The target was a ChrR-like cupin domain-containing protein from Pseudomonadota.

Target sequence: MGFFKLAAAAAVSLTAATAAFADTGLMTKFDDIKWTPIEGTPMSLSILWGDRNTGPYAMYLKMPGGFEVPEHAHTYAYEGITIQGEWQHSFAGETKVLPVGSRVTQPGNAFHGDACVSEEDCVLFVFQSGKGDAIFHSE

Starting nanobody (both chains are numbered sequentially): QVQLVESGGGLVQVGGSLRLSCVVSGSIPFMGIMGWYRQAPGKRREMVADITVSGYTKYAGSVKGRFTISRDNAKKTSYLQMNNVKPEDTGVYYCRLLFGEDYWGQGTQVTVSS

Predicted structure:
Amino acid sequence: MGFFKLAAAAAVSLTAATAAFADTGLMTKFDDIKWTPIEGTPMSLSILWGDRNTGPYAMYLKMPGGFEVPEHAHTYAYEGITIQGEWQHSFAGETKVLPVGSRVTQPGNAFHGDACVSEEDCVLFVFQSGKGDAIFHSE
Amino acid sequence: QVQLVESGGGLVQVGGSLRLSCVVSGSIPFMGIMGWYRQAPGKRREMVADITVSGYTKYAGSVKGRFTISRDNAKKTSYLQMNNVKPEDTGVYYCRLLFGEDYWGQGTQVTVSS
Repeated sequence: MGFFKLAAAAAVSLTAATAAFADTGLMTKFDDIKWTPIEGTPMSLSILWGDRNTGPYAMYLKMPGGFEVPEHAHTYAYEGITIQGEWQHSFAGETKVLPVGSRVTQPGNAFHGDACVSEEDCVLFVFQSGKGDAIFHSE
Repeated sequence: QVQLVESGGGLVQVGGSLRLSCVVSGSIPFMGIMGWYRQAPGKRREMVADITVSGYTKYAGSVKGRFTISRDNAKKTSYLQMNNVKPEDTGVYYCRLLFGEDYWGQGTQVTVSS
């Protein structure tokens, strides 16, 4: 059965990402970042380059202090760097609190946990070599 | 609004045990980190224990091995089990909830008698 309703929405997003790279350069002060809410969560993101719906991308991801993402996986691996706050990452039986400058390389298709454990909001730089998603445990 | 209510404080003998409870009520869309802080007369409020939604804990060095924090997410409740209490554990114990900002209870007195 063909459910093509979602495919039409993805095509619109690609056009906006291409326009962002038309100029010779971009400088944005941290305080001038424009945040887009992530529906169904208290998190926000700001795309730095690429198109998260279709292919490689980089973003800032903002998590409120104290928020914990349910255990989840992604189809594609990511590189993450703590830009602000203290990021708690859990994977393969280990849990670490990752202050500013800390780095994570998270394999694709592997369940992990994430939380912001500082009073200030956490901001992460995230790069994925393919489209973004979240895979949760079935219920 | 969000309200935190502590209970279980009181008088306890040195070496004894006491269990504190904190219930969160009101409208909050997500539960965050819950914790316990304490303040003795003339001192700063200090962290005692924190627990994440998924159950990871952090303790002040002075209570590690003696106190245990736990939570029941369905009841929006955190607990502090205080064992082998010492005179320096005397103080007002405050429940904390962190989600975007801090929420505090009004505190419950714990007095350790010698």

All structures and binding outcomes described here were computed rather than measured.

The first variant carried T52V, in the binder's CDR2, where Thr52 hydrogen-bonded to target Glu68. It was predicted to bind more weakly than the starting design, which remained the baseline. No reliable complex emerged. Valine has a methyl group in place of threonine's hydroxyl, so the lost hydrogen bond may have mattered in this background.

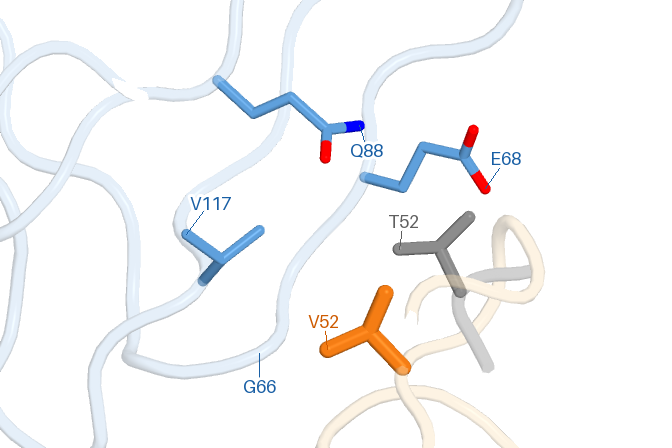
T52V beside target Gly66, Glu68, Gln88 and Val117, with the old side chain in gray, the new one in orange and target residues in blue. Dashes in these pictures mark polar contacts in a single prediction; the text goes by what most predictions agree on, which may be fewer bonds.

V53S changed the neighboring binder residue, which lay against target Glu68 and hydrogen-bonded to it through its own backbone. A weaker binder was expected, and its placement was uncertain. Serine retains the backbone groups, so the cost probably came from losing valine's packing or its influence on loop shape.

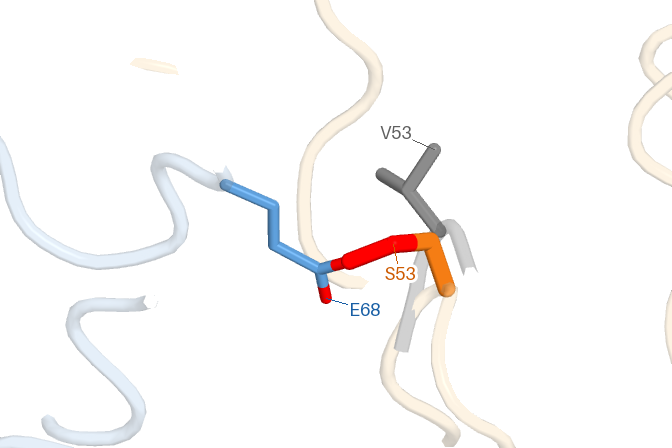
V53S next to target Glu68.

Y56R replaced a CDR2 tyrosine that rested on Thr95, in a target strand. This variant was predicted to bind more weakly. It had no dependable pose to inspect, but a flexible, charged arginine may have covered that surface less well than a flat ring.

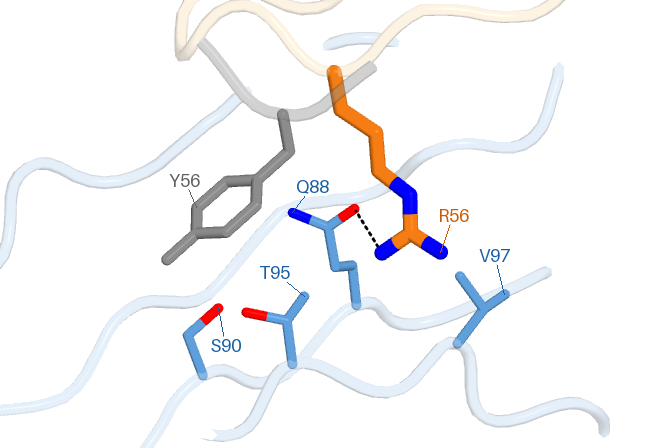
Y56R with target Gln88, Ser90, Thr95 and Val97.

In CDR3, F99L exchanged a phenylalanine that contacted target Pro42 and Phe67. The variant was predicted to bind more tightly and became the baseline. Leu99 kept only the Phe67 contact, and the contacts of CDR1 shifted. Binder Phe30 left target Pro42, while binder Met31 settled against target Phe67 and Pro70 and formed a backbone-to-backbone hydrogen bond with Glu68. The gain may have come from this rearrangement more than from leucine itself.

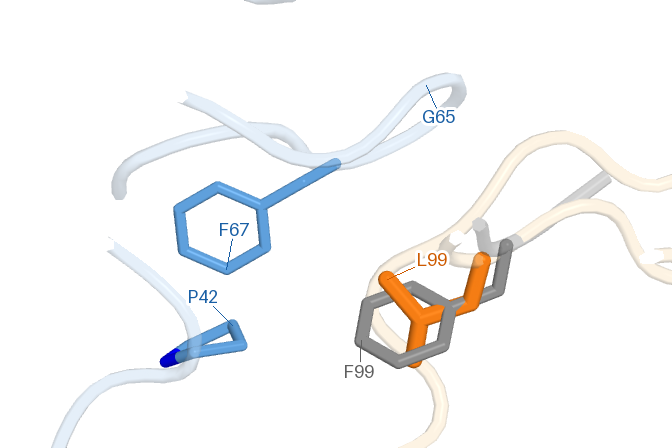
F99L with target Pro42, Gly65 and Phe67.

D102S altered a CDR3 aspartate that sat close to another negative side chain, target Glu119. The result was expected to be a much stronger binder, and the swap joined F99L in the baseline. Ser102 only grazed Glu119, which suggested that the benefit lay in relieving charge repulsion. A swap can help without adding any substantial contact.

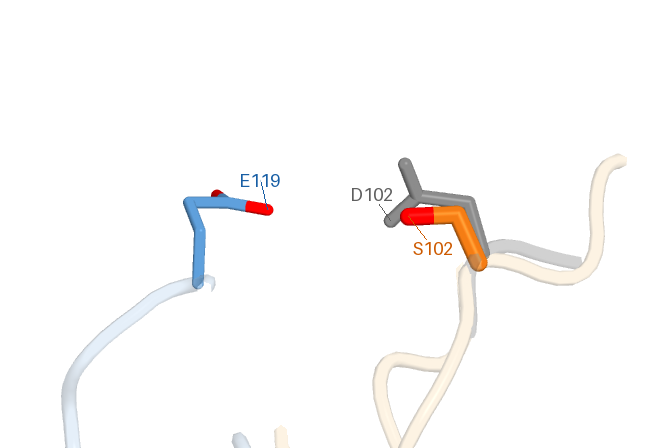
D102S beside target Glu119.

S54I replaced a CDR2 serine that hydrogen-bonded to target Glu68 through both its backbone and its side chain. Predicted binding was far weaker, and the nanobody could not be placed with confidence. A hydroxyl and a backbone amide can hold a carboxylate together, and isoleucine probably removed one bond while crowding the other.

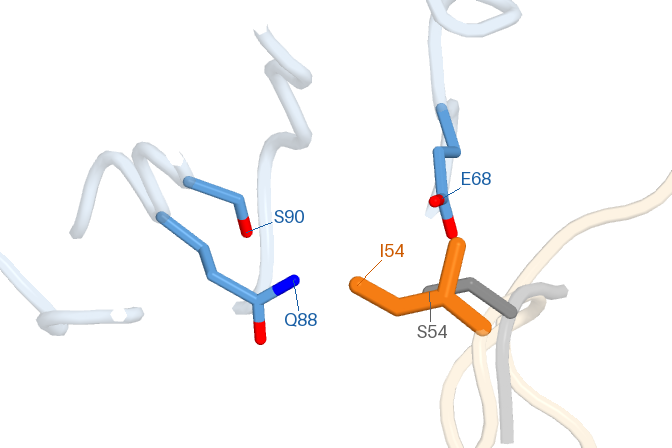
S54I with target Glu68, Gln88 and Ser90.

M31E put an acid in CDR1, where Met31 touched target Phe67 and Pro70 and shared a backbone hydrogen bond with Glu68. The variant was predicted to bind about as tightly as the baseline and was not carried forward. Glu31 merely brushed target Gly66 and Phe67, but binder Phe30 gained contacts with target Gly40, Thr41 and Pro42. One CDR1 residue apparently compensated for the other.

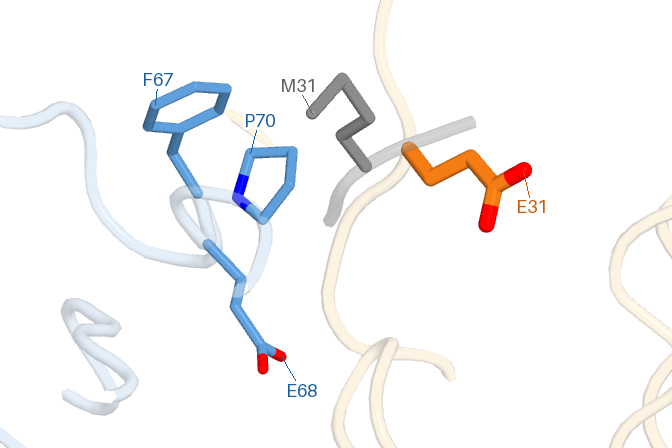
M31E with target Phe67, Glu68 and Pro70.

L98Y enlarged a CDR3 leucine that lay across target Gly65, Gly66 and Glu119. This variant was expected to be a much weaker binder, and it gave no trustworthy complex. Glycines let a partner approach the backbone closely, and the larger, rigid tyrosine may not have fitted there.

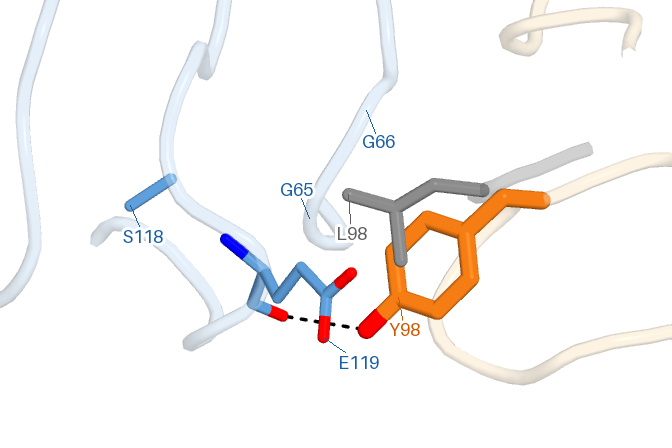
L98Y with target Gly65, Gly66, Ser118 and Glu119.

L98N replaced the same leucine, over the same target glycines and Glu119, with a polar residue of similar size. It too was predicted to bind far more weakly, with no settled pose. Bulk could hardly explain this loss, so leucine's nonpolar surface probably mattered as well as its shape.

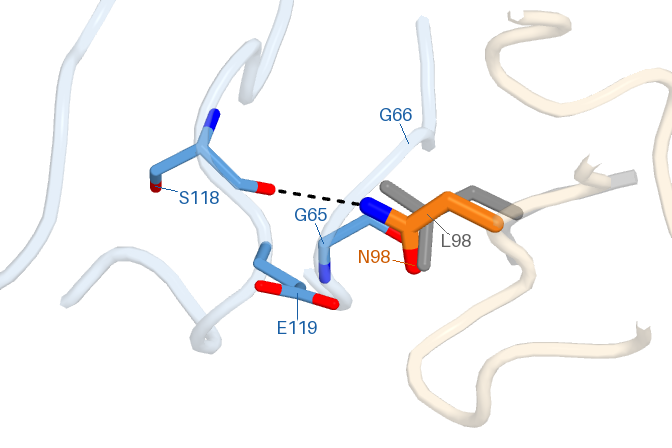
L98N with target Gly65, Gly66, Ser118 and Glu119.

Y56L+L98N changed both the tyrosine on target Thr95 and the leucine on target Gly65, Gly66 and Glu119. A much weaker binder was expected, and its contacts could not be assigned reliably. Because L98N alone had already caused a large loss, the pair said little about Y56L, except that it offered no rescue.

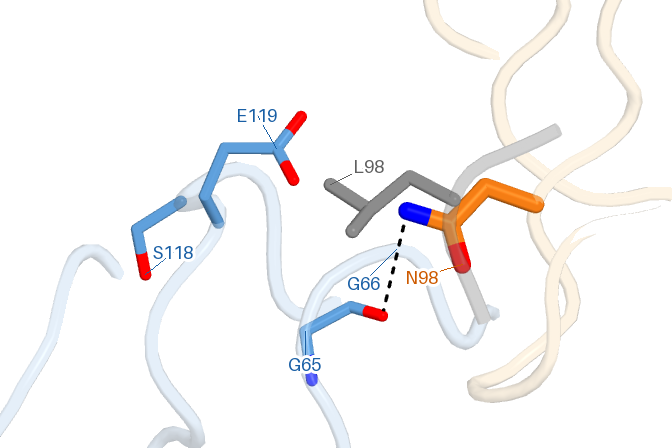
The L98N swap of Y56L+L98N, with target Gly65, Gly66, Ser118 and Glu119.

R96N removed the CDR3 arginine that formed a salt bridge with target Glu119. The variant was predicted to bind much more weakly. Asn96, shorter and neutral, made no consistent contact with the target. Together with D102S, this suggested that the charges around Glu119 were an important part of the interface.

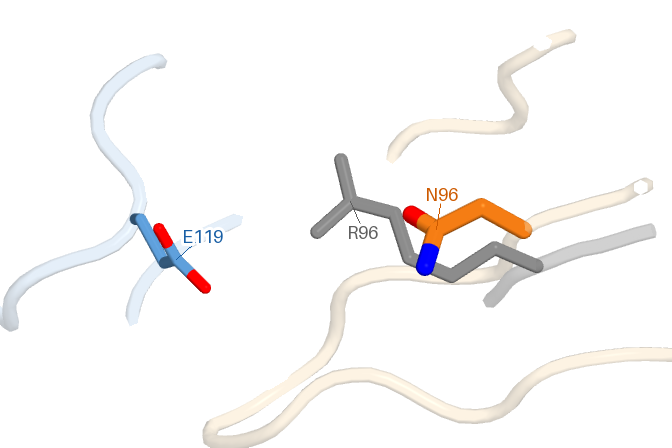
R96N beside target Glu119.

L99F restored the original phenylalanine in place of the leucine on target Phe67, now with binder Ser102 present. Predicted binding was essentially unchanged, and the baseline kept Leu99. Binder Phe99 and Phe30 both contacted target Pro42 and Phe67, and Ser102 hydrogen-bonded to target Glu119, while binder Met31 lost its hold on target Phe67, Glu68 and Pro70. Leucine's earlier advantage therefore seemed to depend on the surrounding sequence.

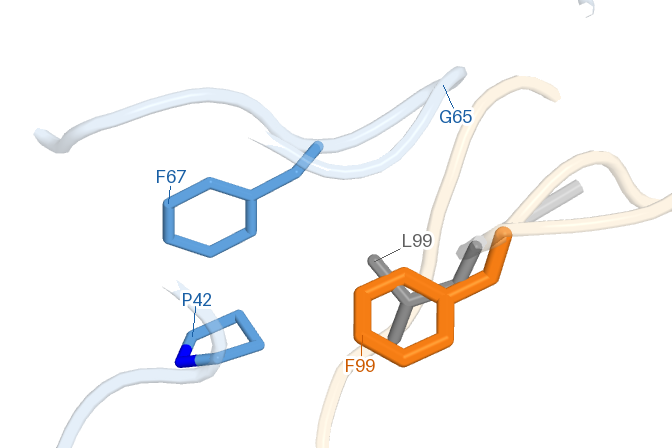
L99F with target Pro42, Gly65 and Phe67.

L98H put an imidazole ring where the binder's leucine covered target Gly65, Gly66 and Glu119. The variant was expected to be a weaker binder, though the loss was smaller than with tyrosine or asparagine. His98 still touched Gly65 and Glu119 and added a hydrogen bond to the Glu119 backbone, but it no longer lay against Gly66. The new bond apparently did not repay the loss of nonpolar packing.

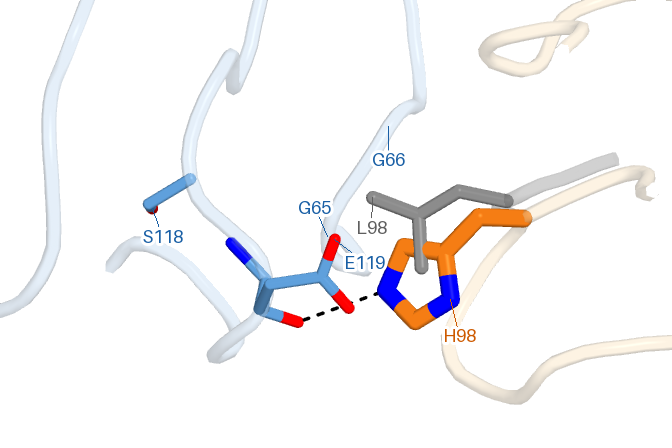
L98H with target Gly65, Gly66, Ser118 and Glu119.

T52K+S102R added two positive charges to the binder. In this baseline, Thr52 only skimmed target Glu68 and Val117, and Ser102 lightly touched target Glu119. The pair was predicted to bind far more weakly. Lys52 hydrogen-bonded to target Gln88, and Arg102 formed a salt bridge with Glu119. However, binder Met31 left target Pro70, binder Val53 lost its backbone bond to Glu68, and binder Tyr56 left target Thr95. The long side chains may have gained their bonds by disturbing the wider fit, although neither swap could be blamed individually.

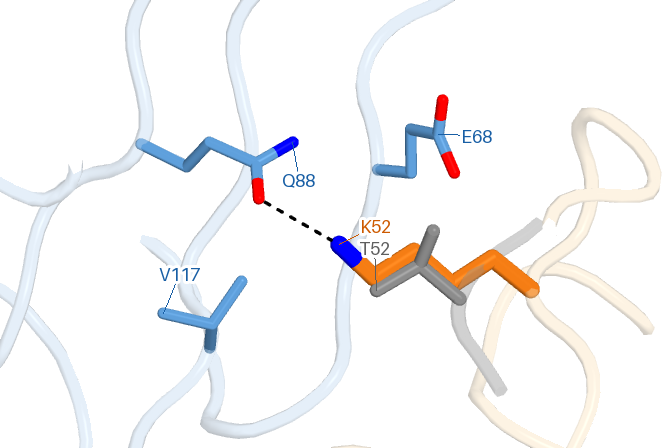
The T52K swap of T52K+S102R, with target Glu68, Gln88 and Val117.

G32E gave a side chain to a CDR1 glycine that made only glancing contact with target Gly66. The prediction was for much weaker binding, without a well-defined complex. The slight original contact did not explain so large a loss. Glutamate may have lacked room, strained the loop or brought negative charge too near the target's acids.

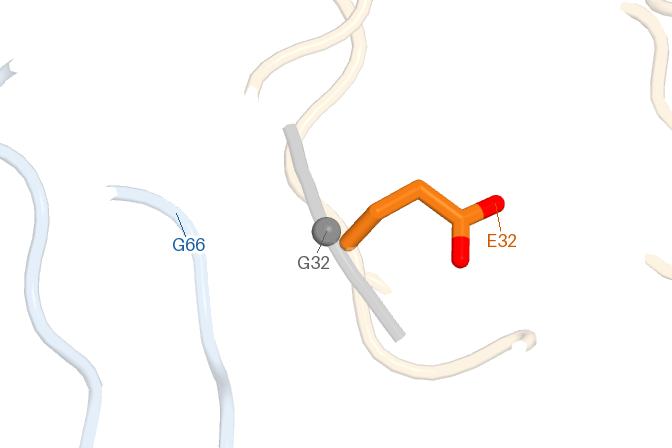
G32E beside target Gly66.

I33L+T52V combined swaps in CDR1 and CDR2. Binder Ile33 lay against target Gly66 and Val117 and shared a backbone hydrogen bond with Gly66, while binder Thr52 had only marginal contact with target Glu68 and Val117. This variant was predicted to bind more tightly, and both swaps entered the baseline. Leu33 kept isoleucine's contacts, and Val52 rested against Glu68. Binder Phe30 gained contacts with target Thr41, Pro42 and Phe67 as binder Met31 released Phe67, Glu68 and Pro70.

T52V alone had been unfavorable in the starting design, where threonine hydrogen-bonded to Glu68. That bond was already absent before this pair of swaps, so valine may have had less to lose. Leu33 may also have improved the fit, but the two contributions could not be separated.

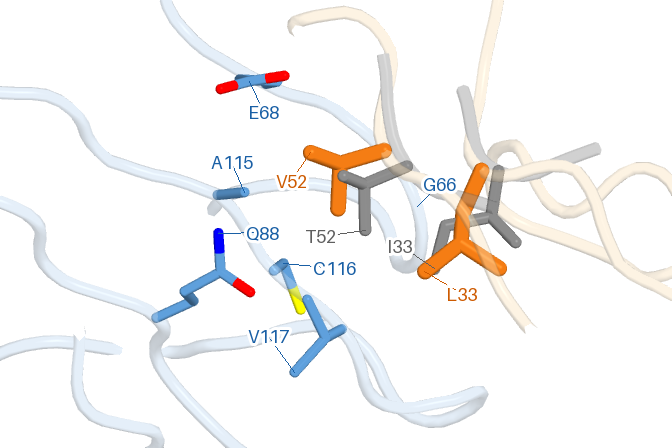
I33L+T52V with target Gly66, Glu68, Gln88, Ala115, Cys116 and Val117.

L33E introduced a charge where the binder's new leucine contacted target Gly66 and Val117 and hydrogen-bonded to the Gly66 backbone. A far weaker binder was expected, and no convincing pose was found. Burying a carboxylate against glycine and valine would probably strip away its water without supplying a compensating charge.

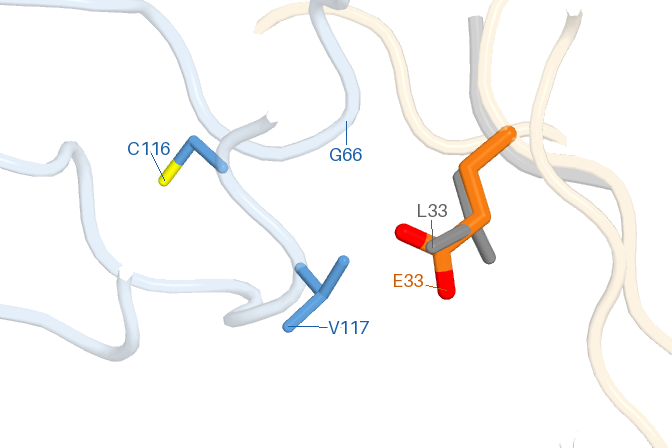
L33E laid onto the baseline's pose, with target Gly66, Cys116 and Val117.

F30S+S102G trimmed two binder side chains: Phe30, which covered target Thr41, Pro42 and Phe67, and Ser102, which now hydrogen-bonded to target Glu119. The variant was predicted to bind much more weakly, and its position on the target was unresolved. Lost aromatic packing, the missing hydroxyl or a more flexible CDR3 could each have contributed.

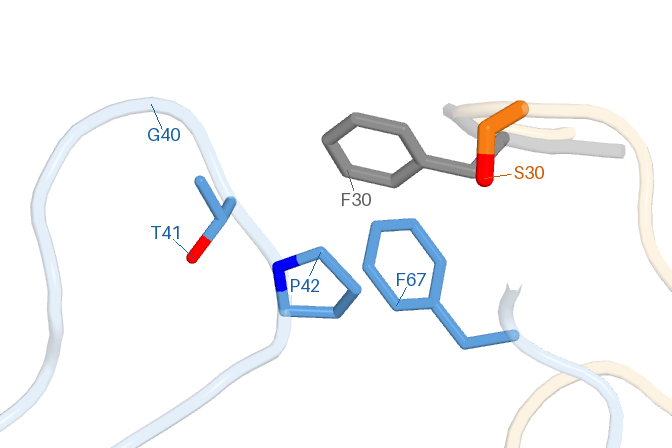
The F30S swap of F30S+S102G laid onto the baseline's pose, with target Gly40, Thr41, Pro42 and Phe67.

The best design overall carried I33L+T52V+F99L+D102S. It was expected to be a much stronger binder than the starting nanobody, and its interface was modelled with confidence.

Final sequence: QVQLVESGGGLVQVGGSLRLSCVVSGSIPFMGLMGWYRQAPGKRREMVADIVVSGYTKYAGSVKGRFTISRDNAKKTSYLQMNNVKPEDTGVYYCRLLLGESYWGQGTQVTVSS

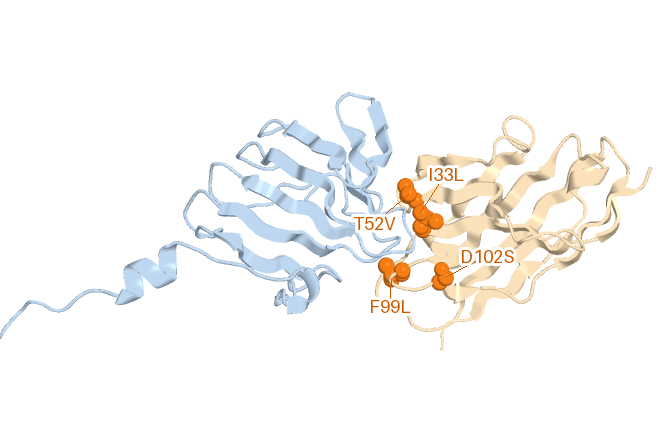
The whole final complex, with the target in pale blue, the binder in pale orange and the side chains that differ from the start as orange spheres.

Taken together, the predictions favored a binder that covered the target's loops with well-fitted nonpolar side chains while accommodating two glutamates. At target Glu119, they favored a salt bridge from binder Arg96 and a small neutral serine at position 102. At target Glu68, they favored the backbone hydrogen bonds of binder Val53 and Ser54, supported by the valine's packing and the serine's hydroxyl. Valine at binder position 52 was favored only in the later background, alongside Leu33.

For packing, leucine was the best residue tried at binder position 98, over target Gly65 and Gly66, and leucine or isoleucine at position 33 suited target Gly66 and Val117. The backbones of binder Leu33 and Gly100 hydrogen-bonded to target Gly66 and Gly65, respectively. Binder Phe30 covered target Thr41, Pro42 and Phe67, although its contribution was never isolated, and binder Tyr56 lay on target Gln88 and Thr95. There was more freedom at binder position 31, which tolerated glutamate, and at 99, which accepted leucine or phenylalanine once Ser102 was present.

The predictions argued against acids at binder positions 32, 33 and 102, polar or bulky replacements for Leu98, isoleucine at 54, serine at 53, arginine at 56 and the loss of Arg96. They also disfavored adding long positive side chains at 52 and 102 together, where new bonds came at the expense of contacts elsewhere in the interface.